# Designing a minibinder against a SiaC family regulatory phosphoprotein domain

The target is a SiaC family regulatory phosphoprotein domain-containing protein from Cytophagales.

Target sequence: MENFVIANQRNLTFPQVYLDVDSGKCQIAGNSYMENAPDFYRPILDWITQYIDQYQGELFWDFNLDYYNSCSKKMLIMIVKKLCNYKSSGGNAAIQWYYYPEDQTMLEDVEDLKMFTKISIKTIAHKTGRLALRMPPPNLPNINC

Starting binder, a minibinder of 70 residues: NSEEKEEEKEKLESILKILVLALSNLKKKIEKAESASDDEKEVLISEGFGDLIKALKFAFRKIYEIIKSQ

Here is the predicted structure of the unmutated complex.
Amino acid sequence: MENFVIANQRNLTFPQVYLDVDSGKCQIAGNSYMENAPDFYRPILDWITQYIDQYQGELFWDFNLDYYNSCSKKMLIMIVKKLCNYKSSGGNAAIQWYYYPEDQTMLEDVEDLKMFTKISIKTIAHKTGRLALRMPPPNLPNINC
Amino acid sequence: NSEEKEEEKEKLESILKILVLALSNLKKKIEKAESASDDEKEVLISEGFGDLIKALKFAFRKIYEIIKSQ
Repeated sequence: MENFVIANQRNLTFPQVYLDVDSGKCQIAGNSYMENAPDFYRPILDWITQYIDQYQGELFWDFNLDYYNSCSKKMLIMIVKKLCNYKSSGGNAAIQWYYYPEDQTMLEDVEDLKMFTKISIKTIAHKTGRLALRMPPPNLPNINC
Repeated sequence: NSEEKEEEKEKLESILKILVLALSNLKKKIEKAESASDDEKEVLISEGFGDLIKALKFAFRKIYEIIKSQ
């Protein structure tokens, strides 16, 4: 089986994906907003199944997403469930999830995943990057309530 | 340089595409909800508006980042 690579990051509708056969290191990074999430994610799910069947190797997954829609979230849950099932059967699987502290919705999504899947997910807070919306707006007029 | 300007154009086009898709999907979910059960209606509306709100927040943040980088 071959590495699975999607590298173009100029289109904000789908993420960068890198799934490495030799090391079992896997990353999904960027943004995920597409109309047909199953079509995008099915080859990724198939890759995981094939990797487990052929190698039974270590799978280290890194989720570094800025934005995803509800359809993408459902597919991301399926990925986490596959890794959880692999670990429960005696496989070596680990998950690392980057989140922005200001994104309360993403943090809730990850905490729900920890609760429902029972897999240990290492959550890592981004220390920078998303503070632009929290900066004072430049030169806005004062508005009395 | 021209590579940075082309990259910014592609990001802006992606943002517009996301907003158009979010609005189109919301319209489709509202139309489907007209004939759906109460439980299905609630799910359709919640997902549609939730995705639209997220798309708007994402778009404002990304546009601000592009403007700030200039």

Both the structures and the effects on binding described here are computed from models, and none has been tested in the laboratory.

1. The first variant combines N1→S, in the loop at the start of the binder, with Y64→K on helix 2. It is predicted to destabilize the complex relative to the starting design, which remains the parent sequence. Neither residue has a steady target contact before or after. The modelled pose shifts, however: binder E10 loses its salt bridge with target R10, while the backbone of binder D51 gains a hydrogen bond to target Y67. With contacts both lost and gained, the model offers no clear reason for the result.

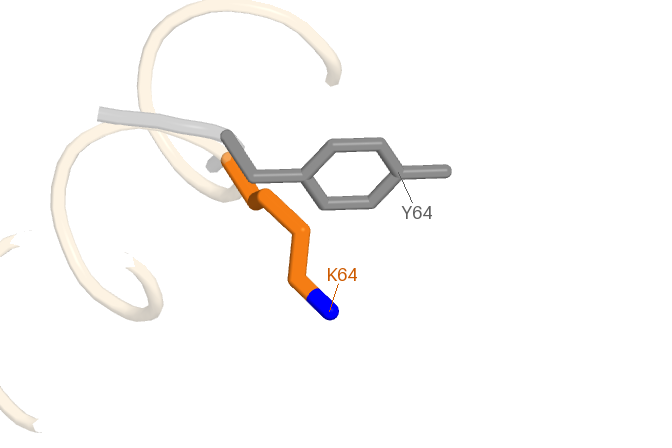
Close-up of Y64→K, with the earlier binder laid onto the new pose; here and in the other close-ups the old side chain is gray, the new one orange and target residues blue, though none is close enough to be drawn here. In every panel, a dashed line is a polar contact in that particular model; the text follows the consensus of the predictions, so the two can differ.

2. Next come A22→G and N25→Q on helix 1, plus K54→R and R61→K on helix 2. The predicted effect is negative, and the parent sequence is unchanged. In the parent, A22 makes only slight contact with target Y33, N25 has no steady contact, K54 lies against target Y67, and R61 forms a salt bridge with target D66. The variant has no dependable modelled placement, so its new contacts cannot be read. K54→R and R61→K both keep the positive charge, so loss of charge does not explain the result.

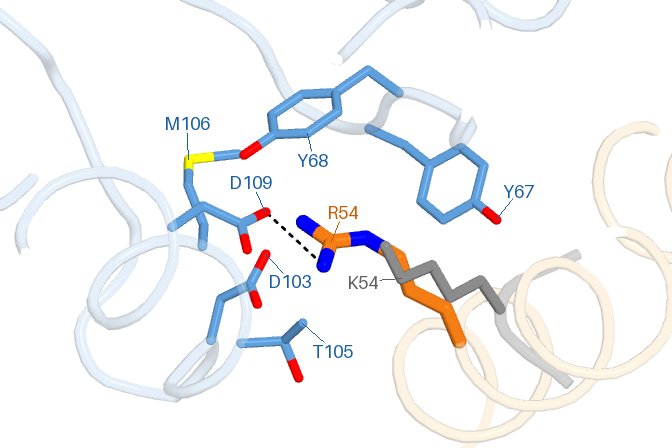
Close-up of K54→R, with target residues Y67, Y68, D103, T105, M106 and D109 drawn.

3. This variant carries A22→I on helix 1 and A55→P, R61→H and E65→R on helix 2. It is predicted to destabilize the complex strongly, so the parent sequence stays. A22 and A55 touch target Y33 and Y67 only lightly, E65 has no steady contact, and R61 pairs with target D66. No reliable pose emerges for the variant. Proline is a poor fit inside a helix, so A55→P may disturb the binder itself, but four substitutions arrive together and none can be singled out.

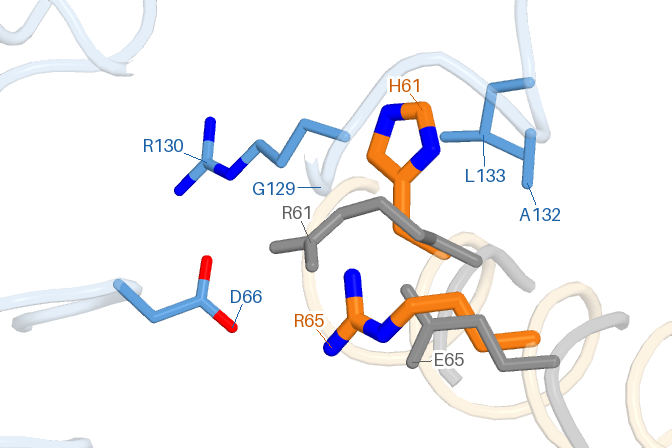
Close-up of E65→R and R61→H, with the variant laid onto the earlier design's pose and target residues D66, G129, R130, A132 and L133 drawn.

4. E10→R on helix 1 is paired with E47→D on helix 2. The predicted effect is negative, and the parent sequence is kept. In the parent, E10 forms a salt bridge with target R10, and E47 forms one with target K74. E10→R places a positive charge where a negative one faced arginine, which may contribute to the loss. E47→D keeps the charge on a shorter side chain. The variant's own contacts are too uncertain to read, so the two effects remain entangled.

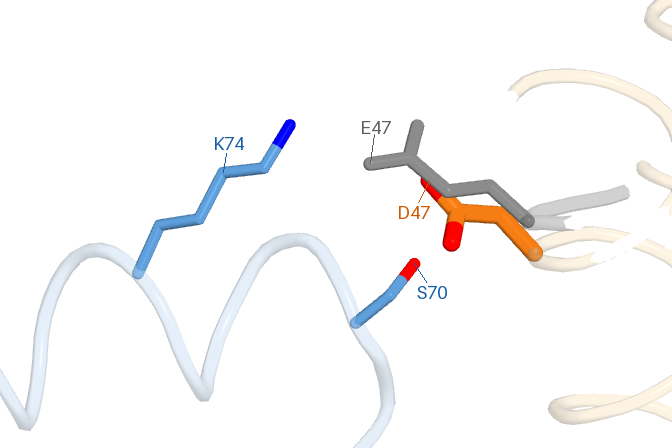
Close-up of E47→D, with target residues S70 and K74 drawn.

5. Here E6→R on helix 1 joins E47→R on helix 2. Together they are predicted to destabilize the complex by a wide margin, and the parent sequence carries on. E6 sits at the edge of target R10, making slight contact, while E47 has its salt bridge with target K74. Both substitutions reverse the charge near a basic target residue, so repulsion is a plausible cause. The model does not place this variant dependably, and the pair cannot be separated.

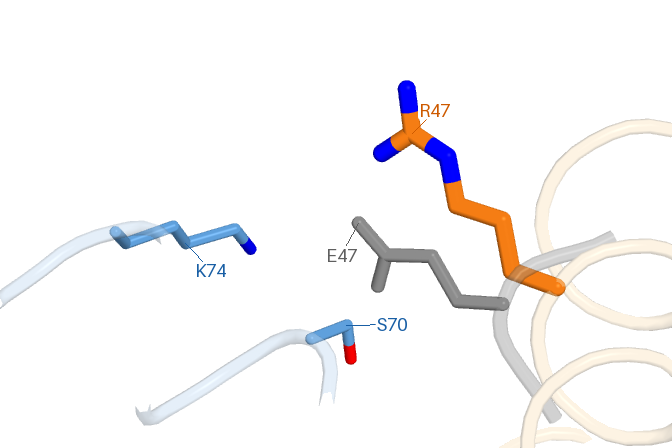
Close-up of E47→R, with the variant laid onto the earlier design's pose and target residues S70 and K74 drawn.

6. A single substitution follows: F60→K on helix 2. The complex is predicted to be destabilized, and the parent sequence does not change. F60 has no steady contact with the target, so no lost interface contact accounts for this. A large aromatic side chain has become a charged one, and perhaps the binder's own packing suffers. That is only an inference, because the variant's pose is not well defined.

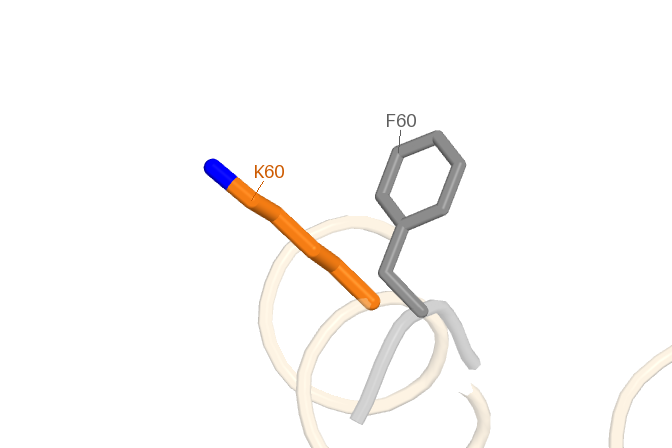
Close-up of F60→K, with no target residue close enough to be drawn.

7. Four substitutions arrive together: S14→L on helix 1, and E47→Q, A55→F and R61→Q on helix 2. The predicted effect is strongly negative, leaving the parent sequence in place. In the parent, the S14 side chain hydrogen-bonds to the backbone of target L12, while E47 and R61 form salt bridges with target K74 and D66. Leucine cannot make that side-chain hydrogen bond, and neither glutamine carries a charge. Losing these polar links may explain the result, though A55→F adds bulk near target Y67 and the model settles on no clear pose.

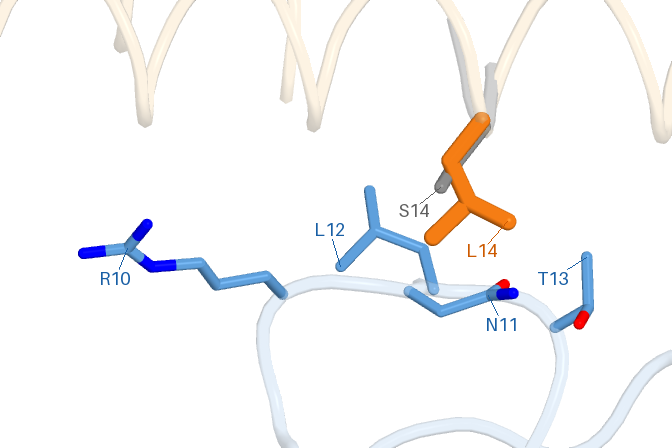
Close-up of S14→L, with the variant laid onto the earlier design's pose and target residues R10, N11, L12 and T13 drawn.

8. A22→E, on helix 1, is tested alone. It is predicted to stabilize the complex by a large margin, and it is carried forward in the new parent sequence. Alanine made only slight contact with target Y33; glutamate hydrogen-bonds to target Y67 and N69 and lies against both. The pose shifts as well, bringing binder I18 and A55 onto Y67 while E10 gives up its salt bridge with target R10. A polar side chain that can reach Y67 and N69 appears to suit this spot.

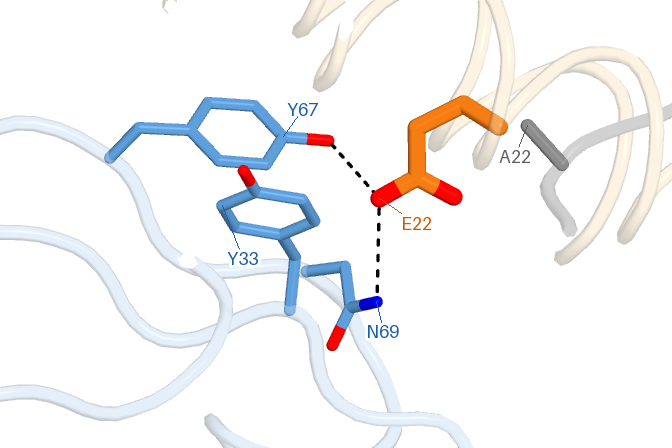
Close-up of A22→E, with target residues Y33, Y67 and N69 drawn.

9. R61→K, on helix 2, is now made by itself. The predicted effect is negative, so the parent keeps its arginine. In the shifted pose, R61 rests against target E102 and forms a salt bridge with target D103. Lysine still lies against E102, but its salt bridge with D103 is gone. The positive charge alone does not seem to be enough here; the lost pairing is the likeliest reason.

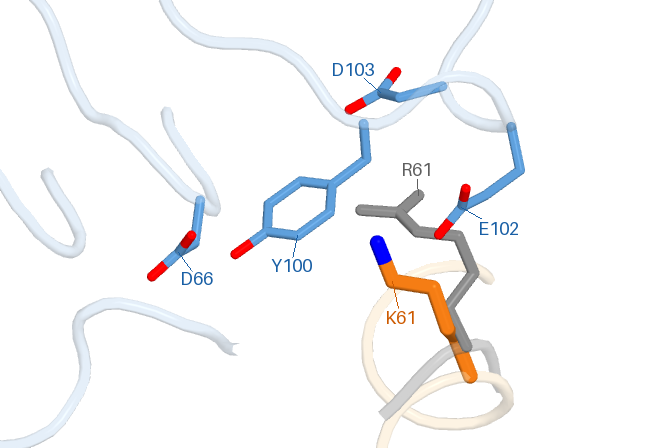
Close-up of R61→K, with target residues D66, Y100, E102 and D103 drawn.

10. On helix 1, K17→W replaces a charged side chain with a large aromatic one. This variant is predicted to destabilize the complex, and K17 remains in the parent sequence. The lysine lies against target L12. Tryptophan loses that contact and makes only a light one with target Y33. Its extra size is apparently not turned into useful contact at this position.

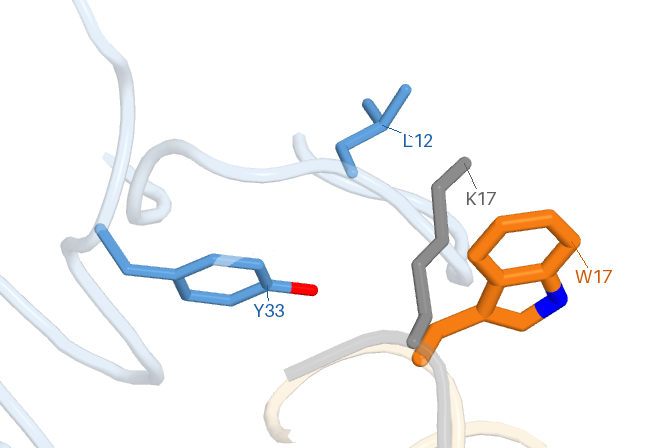
Close-up of K17→W, with target residues L12 and Y33 drawn.

11. E22→K on helix 1 is combined with E65→R on helix 2. A large destabilization is predicted, and the parent sequence is retained. Both substitutions reverse a charge. In the parent, E22 hydrogen-bonds to target Y67 and N69, and E65 lies against target L131. Disrupting the E22 contacts may matter most, but E65→R changes at the same time and the variant's pose is too uncertain to settle the question.

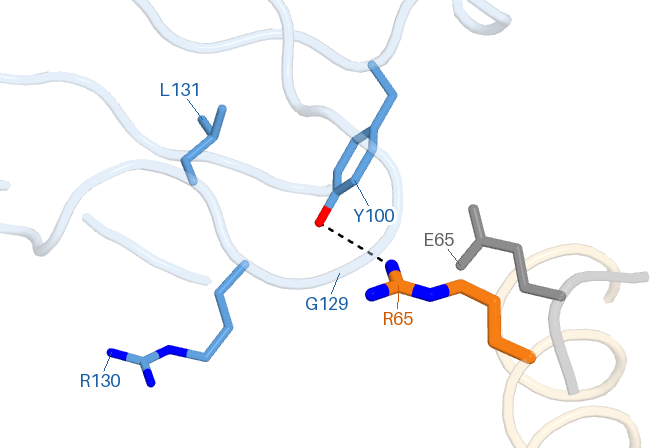
Close-up of E65→R, with target residues Y100, G129, R130 and L131 drawn.

12. Two helix 1 positions change: E10→D and E22→A. The predicted effect is strongly negative, and neither substitution is kept. D10 forms a salt bridge with target R10, which E10 lacks in the parent, and S14 regains its hydrogen bond to the backbone of target L12. Yet A22 loses the side-chain contacts with Y67 and N69, keeping only a backbone hydrogen bond to target Y33, and I18 and A55 move off Y67. The recovered contacts apparently do not make up for those lost around Y67, though the two substitutions are not separated.

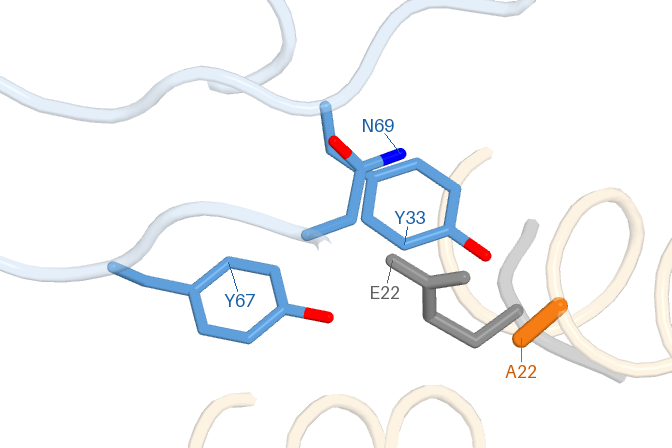
Close-up of E22→A, with target residues Y33, Y67 and N69 drawn.

13. This variant joins L21→I on helix 1 to E47→K on helix 2. It is predicted to leave binding about the same, so the parent sequence stands. I21 still lies against target Y33 and adds contact with T13, as expected from a similar greasy side chain. K47 gives up the salt bridge with target K74 for a slight contact with S70. That loss brings no net predicted penalty here, although a benefit from L21→I could be hiding one.

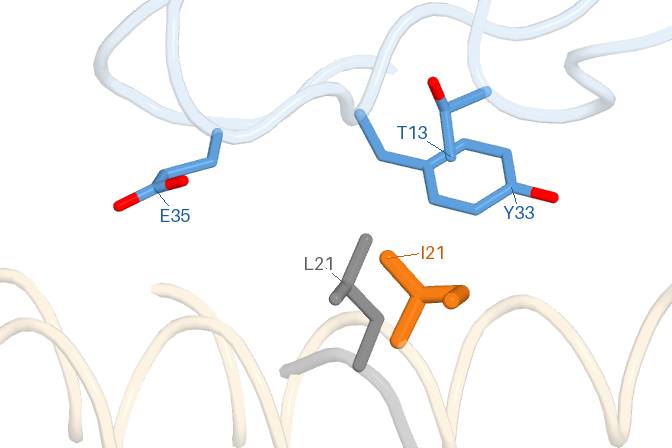
Close-up of L21→I, with target residues T13, Y33 and E35 drawn.

14. L21→K on helix 1 is grouped with D51→E, K54→V and E65→R on helix 2. The complex is predicted to be strongly destabilized, and the parent sequence persists. In the parent, L21 rests on target Y33, the D51 side chain hydrogen-bonds to S70 and its backbone, and the K54 side chain hydrogen-bonds to the backbone of Y68. Valine cannot make that last bond, and lysine puts a charge in a greasy contact. Either could contribute, but the variant has no trustworthy pose and the four remain unresolved.

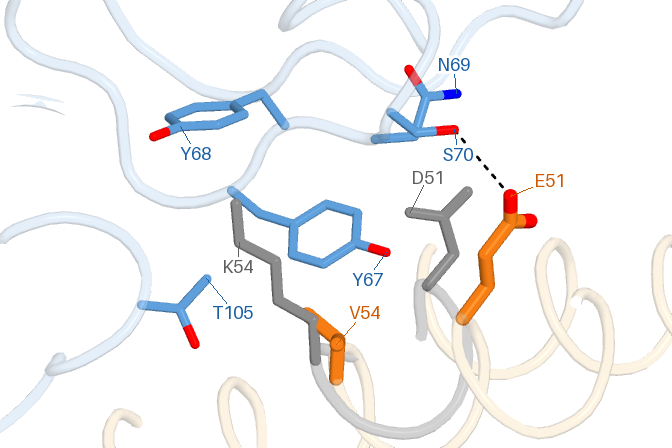
Close-up of D51→E and K54→V, with target residues Y67, Y68, N69, S70 and T105 drawn.

15. K17→S on helix 1 comes with F49→L on helix 2. The pair is predicted to stabilize the complex, and both substitutions enter the parent sequence. K17 lay against target L12; S17 instead hydrogen-bonds to target Y33. Residue 49 has no steady target contact in either form. The small polar serine may suit the space near Y33, but a contribution from F49→L cannot be excluded. Binder L21 also gains contact with target T13.

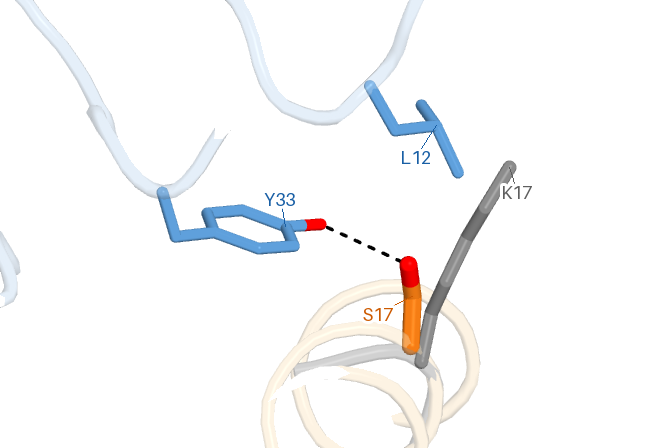
Close-up of K17→S, with target residues L12 and Y33 drawn.

16. L21→F and S35→K on helix 1 are joined by K41→A and G48→A on helix 2. The predicted effect is positive, and all four are carried into the parent sequence. F21 keeps the contacts with target Y33 and E35 and exchanges T13 for M34. An aromatic side chain is well suited to such a surface, which may help. The other three positions have no steady target contact before or after, so any contribution from them would be indirect, and it is not isolated.

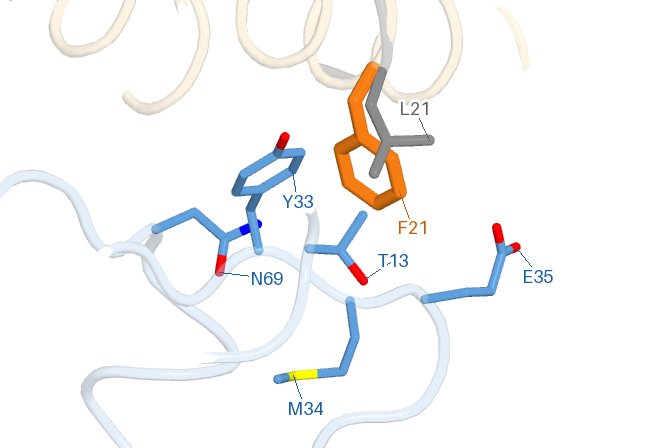
Close-up of L21→F, with target residues T13, Y33, M34, E35 and N69 drawn.

17. E7→A on helix 1 is tried with S46→E on helix 2. No real change in binding is predicted, and the parent sequence stays as it is. Neither position has a steady target contact before or after, which fits the neutral result. Here, removing one negative charge and adding another away from the interface makes little predicted difference.

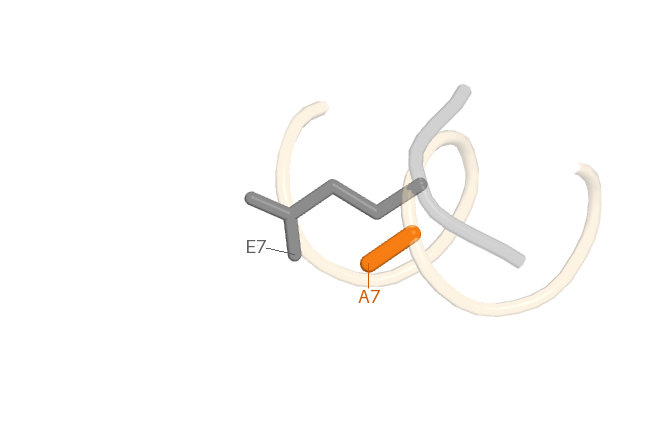
Close-up of E7→A, with no target residue close enough to be drawn.

18. K11→T on helix 1 accompanies V43→D on helix 2. Predicted binding is essentially unchanged, and the parent sequence is not replaced. Neither residue steadily contacts the target in either form. Binder S14 does lose its hydrogen bond to target N31, so that bond may carry little weight, unless a small gain elsewhere offsets it.

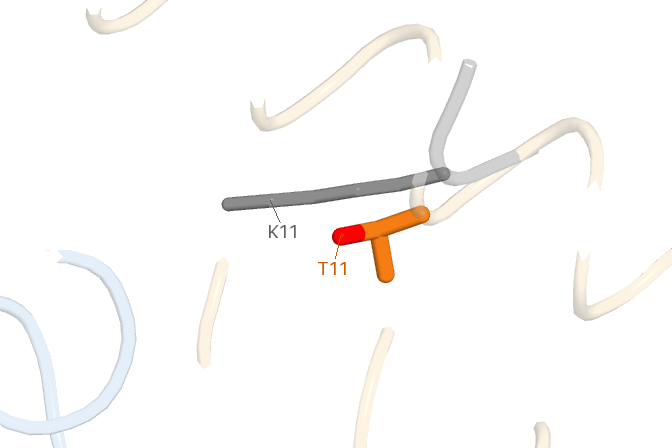
Close-up of K11→T, with no target residue close enough to be drawn.

19. E22→G on helix 1 is combined with E47→D on helix 2. The variant is predicted to destabilize the complex severely, and the parent sequence is kept. Glycine has no side chain to replace the glutamate's hydrogen bonds to target Y67 and N69, and D47 no longer holds the salt bridge with target K74. F21 also leaves M34 and E35 for T13. Loss of the E22 contacts is a likely contributor, but its share cannot be separated from that of E47→D.

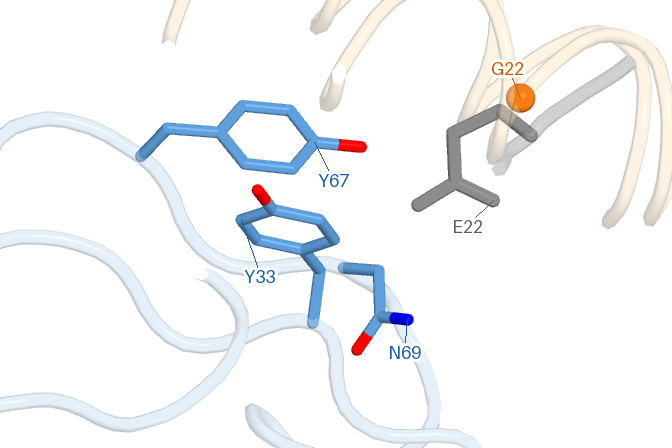
Close-up of E22→G, with target residues Y33, Y67 and N69 drawn.

The best design overall is therefore the parent sequence reached with variant 16. It carries K17→S, L21→F, A22→E, S35→K, K41→A, G48→A and F49→L, and is predicted to bind far better than the starting design.

Final binder sequence: NSEEKEEEKEKLESILSILVFELSNLKKKIEKAEKASDDEAEVLISEALGDLIKALKFAFRKIYEIIKSQ

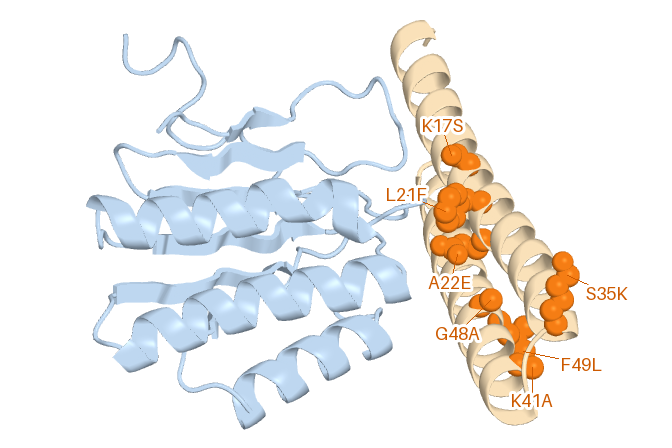
The whole final complex, with the target pale blue, the binder pale orange and the side chains that differ from the start shown as orange spheres.

What does this target want from a binder? The predictions favor a helix 1 that presents a polar, hydrogen-bonding side chain at position 22, facing target Y67 and N69. Glutamate there gives the clearest gain, and every variant that removes it is predicted to be much weaker, though always alongside another substitution. Position 21 favors a greasy side chain against target Y33: leucine and isoleucine look similar, phenylalanine appears in a better design, and lysine in a much weaker one. At position 17, the small polar serine is favored over lysine with some doubt, while tryptophan alone is unfavorable.

On helix 2, arginine at position 61 is the safest choice beside the acidic target residues E102 and D103; even lysine is predicted to be weaker. D51 and K54 make hydrogen bonds around target Y67 to S70 and are best left alone, though their substitutions were tested only in groups. Position 47 is less certain: glutamate pairs with target K74, yet lysine was tolerated in one combination. It also seems prudent to avoid proline or phenylalanine at position 55, arginine at position 65 and lysine at position 60, although only the last was tested alone. Positions 7, 11, 43 and 46, away from the interface, appear more tolerant of change.